User: A tryptophan sits on a strand of my target, the ribosomal silencing factor RsfS from Flavobacteriales, in the site this nanobody is modelled against.

Target: MVREVVNSEILLDNIINSIQEVKADDVCTIDLRNIDNNFCSYFVICNGTSNVHVNSIVGSIQKKISKKLREKPFNTEGESNGEWVLIDYVDIIVHVFQKKMRDYYNLEELWGDASIKKISSKINNEKIKK

Starting nanobody: QVQLVESGGGMVQPGGSLRLSCAASGFLFLFAIMSWVRRAPGKGPEWVSTIISFLGNTDYADSVKGRFTISRDNAKNTLYLQMNSLKPEDTALYYCAKSEDPTSDEPAYWGQGTQVTVSS

In silico complex, binder last:
């Protein structure tokens, strides 16, 4: 088996899993690898319902990534207000917003040329099969 | 750690131009709110201009509007201030500043400053 050092795909999967565990809303990823002059591979965007929930999501991500992957963020910004927190894992930037701030900044529109993937927080298939 | 290093100051005659630079590190420059603040001799700090790095939106103090242009290079983590039509009143120590977080425009971090002197 080829030894795997932490790479962006493994980190991405673990970040998404930790976000789903804390029931964050409206999770999406923006794949920046096809964008000229990109500075990282992915954004992960989600929102919480309050400053407390936002900071809880942030703490859960950091705890799981440290425990599972032994990775620490290079930096975290915005925790004191809890309106928009950025977790900088260098190749992946995680954005945890309160909804009003997410709607105001609308990062998905600003990077609309990138590949955007919405991540379901619920595995239960409620849709009707044909 | 936030680090901001200003450069490009100097002496210039009235009507002249200077371009200030600020090398930034230790934070996500793309998502920062960045400002120039100046301090004239014997006076308190005066806000000059602000840019939201990822949006490119800018704002200026009335005293410099039309003469100064704030800009940034997100790839180089560098903030600029192009100063044209300089007046003796623009003489000051100019600081590059970063807000505390991505939703605040209040400066929280700044460097040592670069001196601009406008005189005959």
């Amino acid at each position: 088996m080829v030894r795997e050092v932490v790479n962006s795909e493994i980190l991405l999967d673990n970040i998404i899993n930790s976000i789903q565990e804390v029931k964050a809303d409206d999770v999406c990823t923006i794949d920046l690898r096809n964008i000229d002059n990109n500075f990282c591979s992915y954004f992960v965007i989600c929102n919480g319902t309050s400053n407390v929930h936002v900071n809880s999501i942030v703490g859960s991500i950091q705890k799981k990534i440290s425990k599972k992957l032994r990775e620490k963020p290079f930096n975290t910004e915005g925790e004191s207000n809890g309106e928009w927190v950025l977790i900088d894992y260098v190749d992946i930037i995680v954005h945890v917003f309160q909804k009003k701030m997410r709607d105001y900044y609308n990062l998905e529109e600003l990077w609309g040329d990138a590949s955007i993937k919405k991540i379901s927080s619920k595995i239960n298939n409620e849709k009707i099969k044909k | 750690q936030v680090q901001l290093v200003e450069s490009g100051g100097g002496m210039v005659q009235p009507g002249g131009s200077l371009r200030l630079s600020c090398a930034a590190s230790g934070f996500l420059f793309l998502f920062a709110i960045m400002s120039w603040v100046r301090r004239a001799p014997g006076k308190g700090p005066e806000w000059v201009s602000t840019i939201i790095s990822f949006l490119g939106n800018t704002d200026y103090a009335d005293s410099v509007k039309g003469r100064f242009t704030i800009s940034r290079d997100n790839a180089k983590n560098t903030l600029y201030l192009q100063m044209n039509s300089l007046k003796p009143e623009d003489t000051a120590l100019y600081y590059c500043a970063k807000s505390e977080d991505p939703t605040s425009d209040e400066p929280a971090y700044w460097g040592q400053g670069t001196q601009v002197t406008v005189s005959s």

How do they meet?

Model: Every structure and binding outcome here is a computed prediction, not a measurement. That tryptophan, target Trp84, meets binder Phe31 in CDR1, Phe54 in CDR2, and Pro102 and Thr103 in CDR3. Around it, the target offers hydrophobic strand residues, a helical patch including Tyr105 and Leu110, and a polar loop from Gly78 to Glu83. Each round builds on the incumbent, the best design so far.

User: Is F54V+L55F+N57T+D101S a stronger or weaker binder than the start?

Model: Stronger, by prediction, so it becomes the incumbent. Binder Val54 keeps target Tyr105 but gives up Trp84, Leu107 and Leu110, while binder Phe55 adds target Tyr104 to leucine's contacts. Binder Ser101 preserves a hydrogen bond to target Asn81, and binder Thr103 gains one. The ring may be better placed at 55, though no change is isolated.

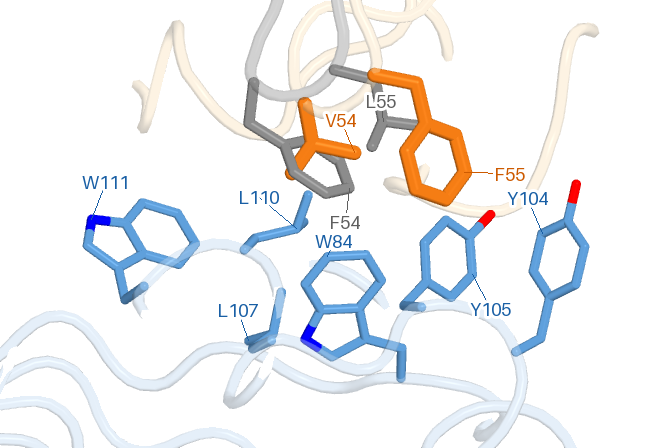
F54V+L55F, with old side chains gray, new ones orange and target residues blue, including Trp84, Tyr104, Tyr105 and Leu110. These views use one predicted model apiece and draw its polar contacts as dashes; a bond that most other predictions lack is treated as absent in the text.

User: Is L30I+F55P+E100I likely to hurt the interaction?

Model: Yes, it is predicted to hurt, and the incumbent stays. Binder Pro55 keeps target Tyr105 but loses Tyr104 and Leu110, and binder Ile30 misses target Trp111. Proline probably covers the helical patch too sparsely.

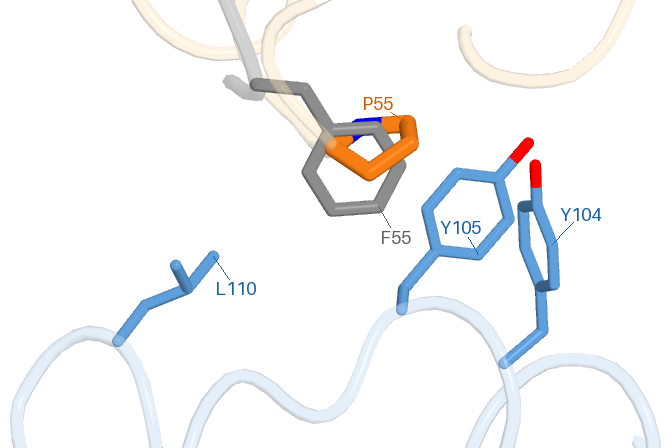
F55P beside target Tyr104, Tyr105 and Leu110.

User: Claim: L30I+S53G binds better than the incumbent. Agree or disagree?

Model: Agree, modelled binding improves, and both changes carry forward. Binder Ile30 touches target Phe39 and Trp111 as leucine does, and position 53 has no lasting contact either way. Binder Val54 gains target Trp84, while binder Phe31 loses target Leu107. These contacts do not clearly explain the gain.

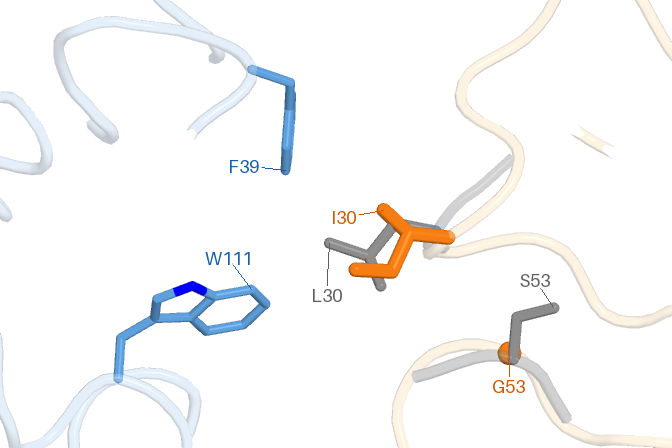
L30I+S53G with target Phe39 and Trp111.

User: Should I expect F55Y+S101D to boost binding?

Model: No, a decline is predicted. Binder Tyr55 hydrogen-bonds to the backbone of target Tyr105 but loses Tyr104. Binder Asp101 still bonds to target Asn81, while binder Thr103 no longer does. The new hydrogen bond apparently fails to repay these losses.

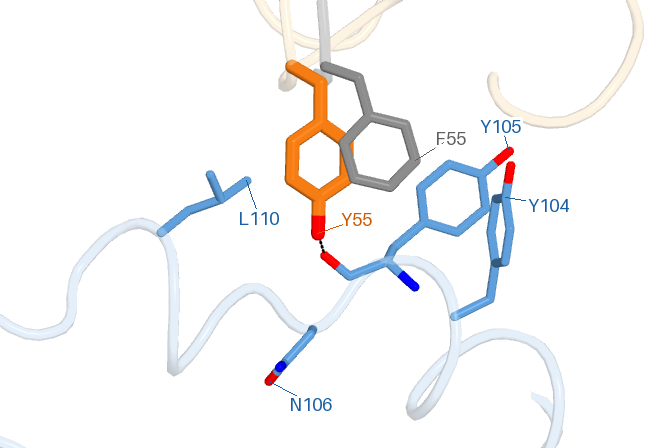
F55Y among target Tyr104, Tyr105, Asn106 and Leu110.

User: True or false: F55S+S101D would cost some binding.

Model: True, and the computed loss is large. Binder Ser55 lets go of target Tyr104, Tyr105 and Leu110, and CDR1 loses its backbone hydrogen bonds to target Asn75 and Glu77. The previous round also carries S101D, so the steeper fall points to serine, presumably too small and polar for this patch.

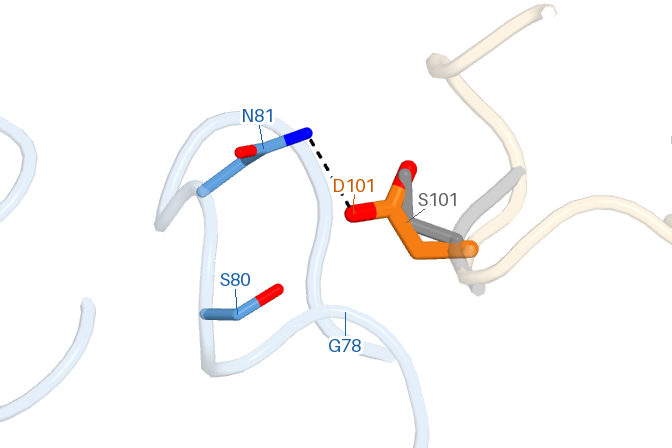
S101D near target Gly78, Ser80 and Asn81.

User: Does I30R+V54G compromise binding relative to the incumbent?

Model: Yes, severely in the prediction. Binder Val54 rests against target Trp84, Tyr105, Leu110 and Trp111, whereas glycine only grazes Leu110. Binder Arg30 keeps target Phe39, but both it and binder Phe31 lose target Trp111. Together the changes probably uncover too much hydrophobic surface.

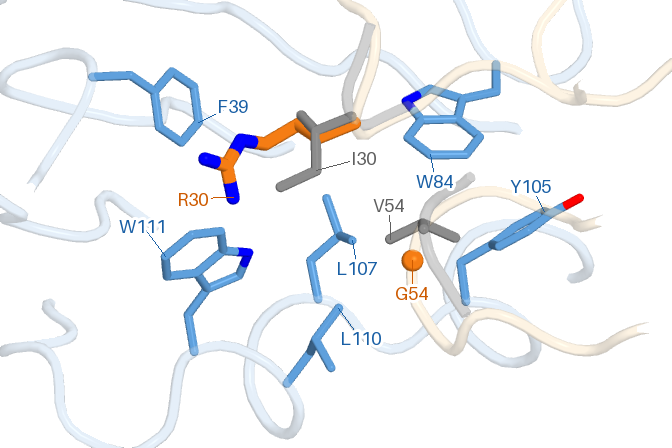
I30R+V54G with target Phe39, Trp84, Tyr105, Leu110 and Trp111.

User: Which describes S99A+S104D+D105G: stronger than the incumbent, or weaker?

Model: Stronger, as modelled, and it becomes the incumbent. Binder positions 99 and 105 make no stable contact before or after, and 104 only brushes target Asn81. However, the unchanged binder Glu100 now lies against target Gly78 and hydrogen-bonds to its backbone. The changes may act indirectly, by reshaping CDR3.

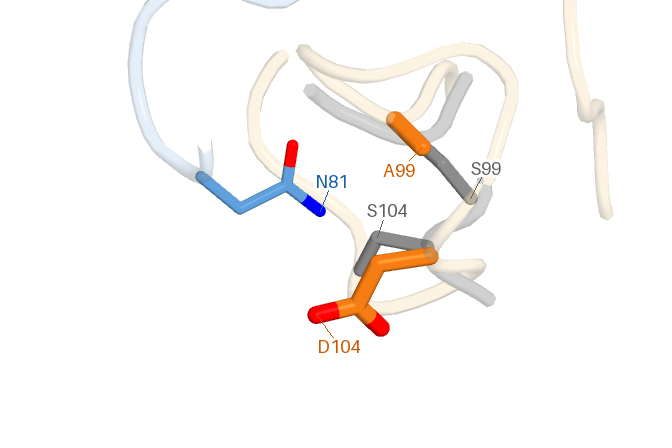
S99A+S104D with target Asn81.

User: Would G26N+L28K+I30F+P102I hurt the interaction?

Model: Yes, it is expected to hurt badly. Binder Asn26 loses glycine's backbone bond to target Asn75. Binder Lys28 forms a salt bridge with target Asp88 but gives up Leu86 and the backbone bond to Glu77. Binder Ile102 touches more than proline does, yet binder Glu100 loses its bonds to target Gly78. The new contacts seem a poor trade for that backbone fit.

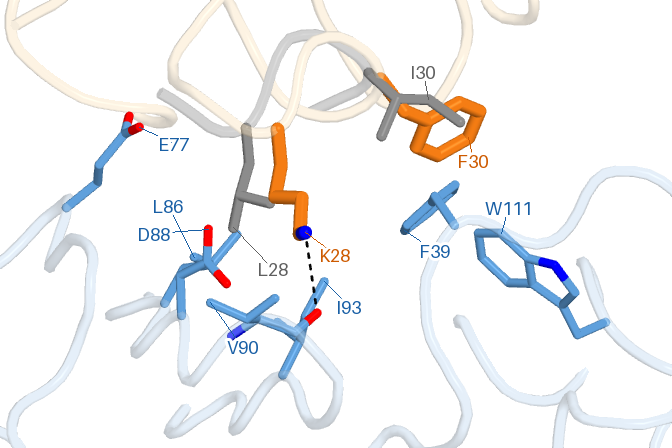
L28K+I30F with target Phe39, Glu77, Leu86, Asp88 and Trp111.

User: Claim: G26T+V54L+T103D is the better binder. Agree or disagree?

Model: Disagree; its predicted binding is far worse. Binder Thr103 hydrogen-bonds to target Asn81 and Glu83, while aspartate loses those bonds and brings a negative charge near Glu83, which probably repels it. CDR1's backbone bonds to target Asn75 and Glu77 also go, and binder Leu54 loses target Tyr105, so the blame may be shared.

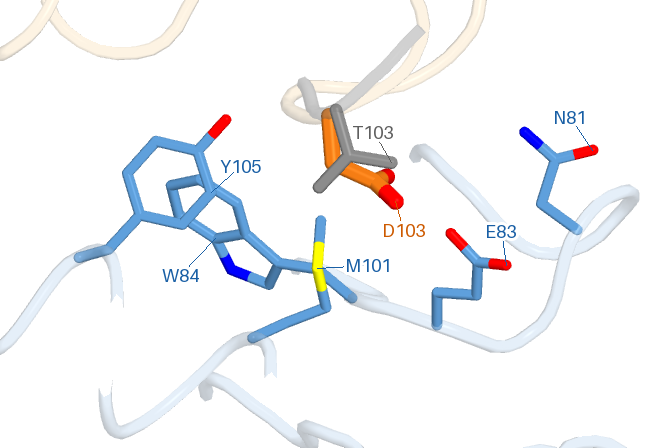
T103D among target Asn81, Glu83, Trp84, Met101 and Tyr105.

User: Should I expect a boost from F31H+F55W+E100R?

Model: No, expect a steep decline. No reliable bound arrangement emerges, so the new contacts are unknown. In the incumbent, binder Phe31 nestles among target Phe39, Phe43, Trp84, Leu86, His95 and Trp111. The more polar histidine may suit that pocket poorly, but the other changes also replace interface residues.

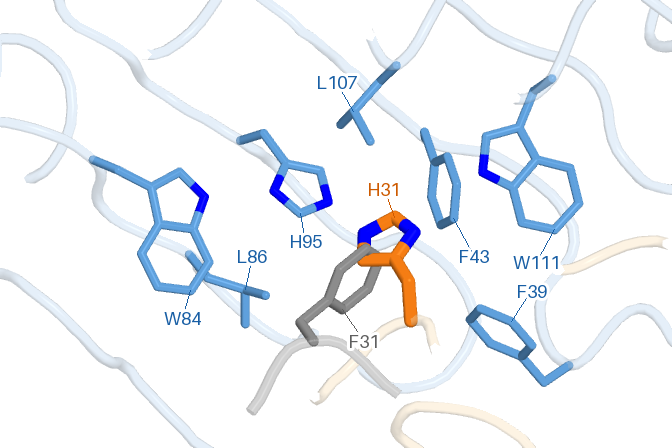
F31H with target Phe39, Phe43, Trp84, Leu86, His95 and Trp111.

User: True or false: F31H+S101D would give up some binding.

Model: True, a great deal of predicted binding is lost, and the binder's placement is again uncertain. F31H is common to both unresolved complexes, whereas other designs with Asp101 still settle on the target. That suggests binder Phe31 is an anchor, although F31H is not tested alone.

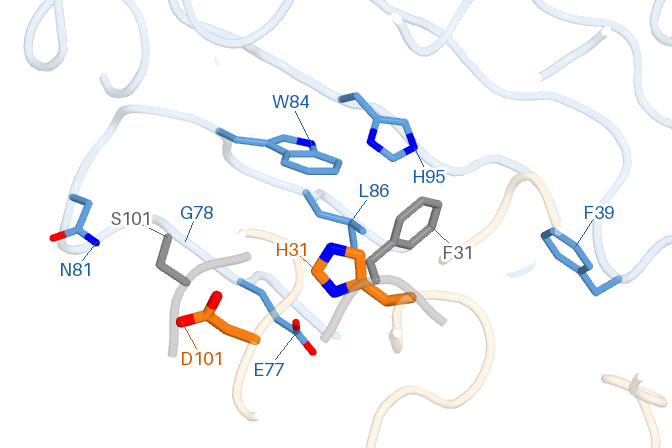
F31H+S101D with target Phe39, Gly78, Asn81, Trp84, Leu86 and His95.

User: Does F27K+I30M+P102F+T103Y compromise binding?

Model: Yes, computed binding falls sharply, and the binder shifts. Binder Tyr103 touches target Met101 in place of threonine's bonds to Asn81 and Glu83. Binder Lys27 reaches target Phe39 and Asp88, but CDR1 loses its backbone bonds to target Asn75 and Glu77. The bulky new CDR3 rings may push the binder out of position.

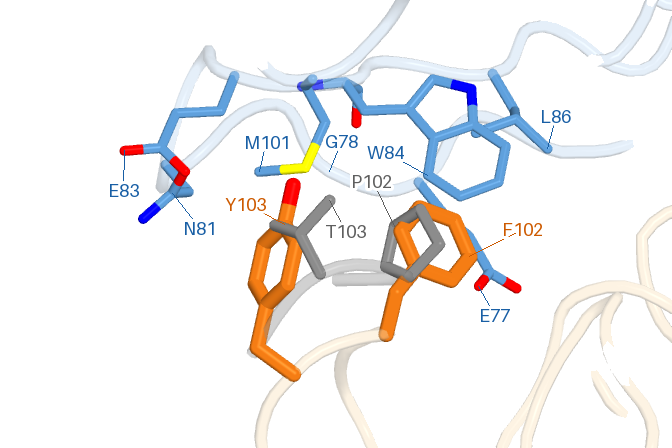
P102F+T103Y with target Glu77, Asn81, Glu83, Trp84, Leu86 and Met101.

User: Is L28T+I30F+V54F+A99G stronger or weaker than the incumbent?

Model: Weaker, by prediction. Binder Thr28 hydrogen-bonds to target Asn75 and Asp88 but loses Ile93 and the backbone bond to Glu77. Binder Phe54 misses target Leu110 and Trp111, which valine reaches, and binder Phe55 loses target Tyr104. Adjacent rings at 54 and 55 may crowd each other.

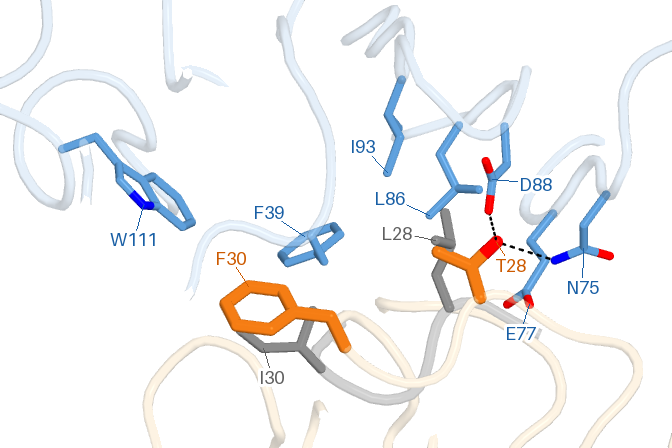
L28T+I30F with target Phe39, Asn75, Glu77, Asp88, Ile93 and Trp111.

User: Is E100A+S101A likely to harm the interaction?

Model: Yes, modelled binding drops. Binder Glu100 hydrogen-bonds along target Gly78, Glu79 and Ser80, and binder Ser101 to target Asn81. The alanines merely skim that loop, so polar side chains appear useful here, though their separate shares are unknown.

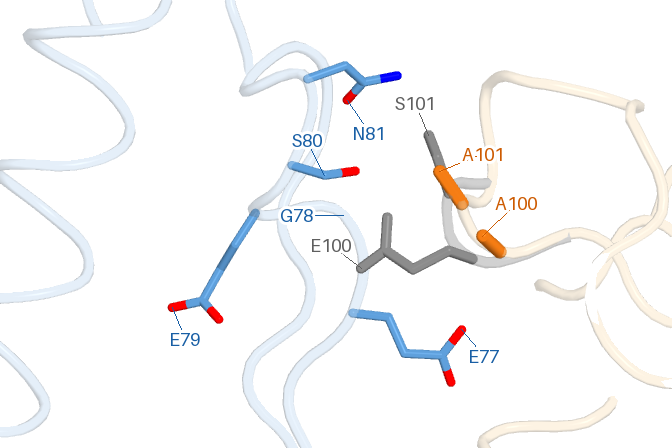
E100A+S101A beside target Glu77, Gly78, Glu79, Ser80 and Asn81.

User: Claim: F55K+T57D+A99G+E100I improves on the incumbent. Agree or disagree?

Model: Disagree; it is predicted to bind worse. Binder Lys55 still lies along target Tyr104 and Tyr105 and bonds to Tyr104's backbone, but loses Leu110. Binder Ile100 lacks glutamate's bonds to the polar loop, and binder Gly26, Leu28 and Ser101 lose hydrogen bonds too. The damage probably comes from several places.

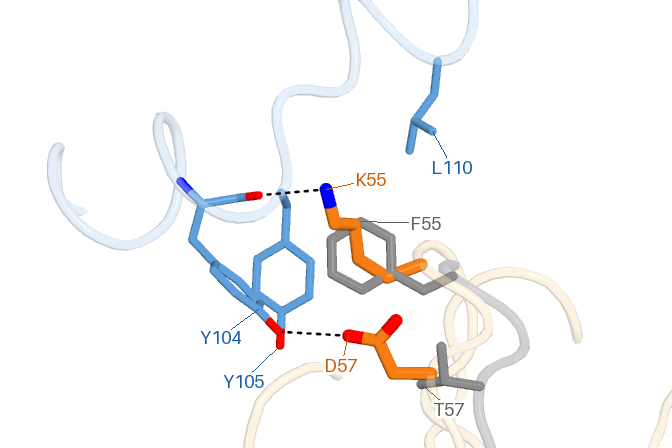
F55K+T57D with target Tyr104, Tyr105 and Leu110.

User: Which design is best overall?

Model: The incumbent from the seventh round, predicted to bind far better than the start, with a confidently modelled interface. It carries L30I+S53G+F54V+L55F+N57T+S99A+D101S+S104D+D105G.

Final sequence: QVQLVESGGGMVQPGGSLRLSCAASGFLFIFAIMSWVRRAPGKGPEWVSTIIGVFGTTDYADSVKGRFTISRDNAKNTLYLQMNSLKPEDTALYYCAKAESPTDGEPAYWGQGTQVTVSS

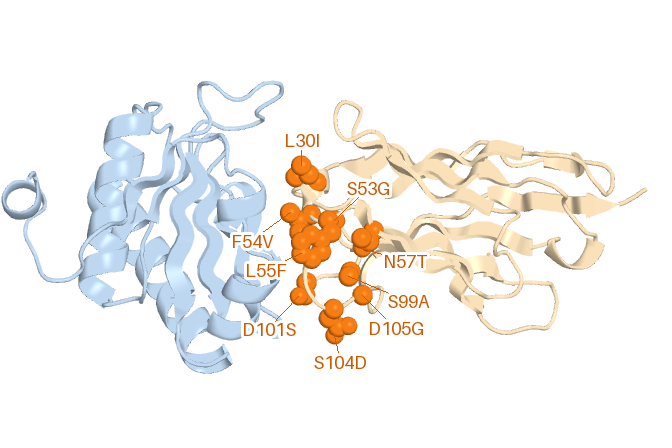
The final complex, with the target pale blue, the binder pale orange and side chains that differ from the start as orange spheres.

User: What does this target want from a binder?

Model: The predictions favor a hydrophobic center with hydrogen bonds at its edges, though grouped changes make each preference an inference. Binder Phe31 fills the pocket by target Trp84, flanked by aliphatic binder Leu28 and Ile30. A compact valine at binder position 54 and a phenylalanine at 55 cover the helical patch, and binder Pro102 rests on target Trp84.

At the edges, they favor backbone bonds from binder Gly26 and Leu28 to target Asn75 and Glu77, and polar binder Glu100, Ser101 and Thr103 along the target loop from Gly78 to Glu83. Binder Lys98 forms a salt bridge with target Glu77, but is never varied.

They disfavor designs that put polar or tiny residues in the hydrophobic center, enlarge binder Gly26, strip the polar side chains from binder positions 100 and 101, add bulky rings at 102 and 103, or set a negative charge beside target Glu83.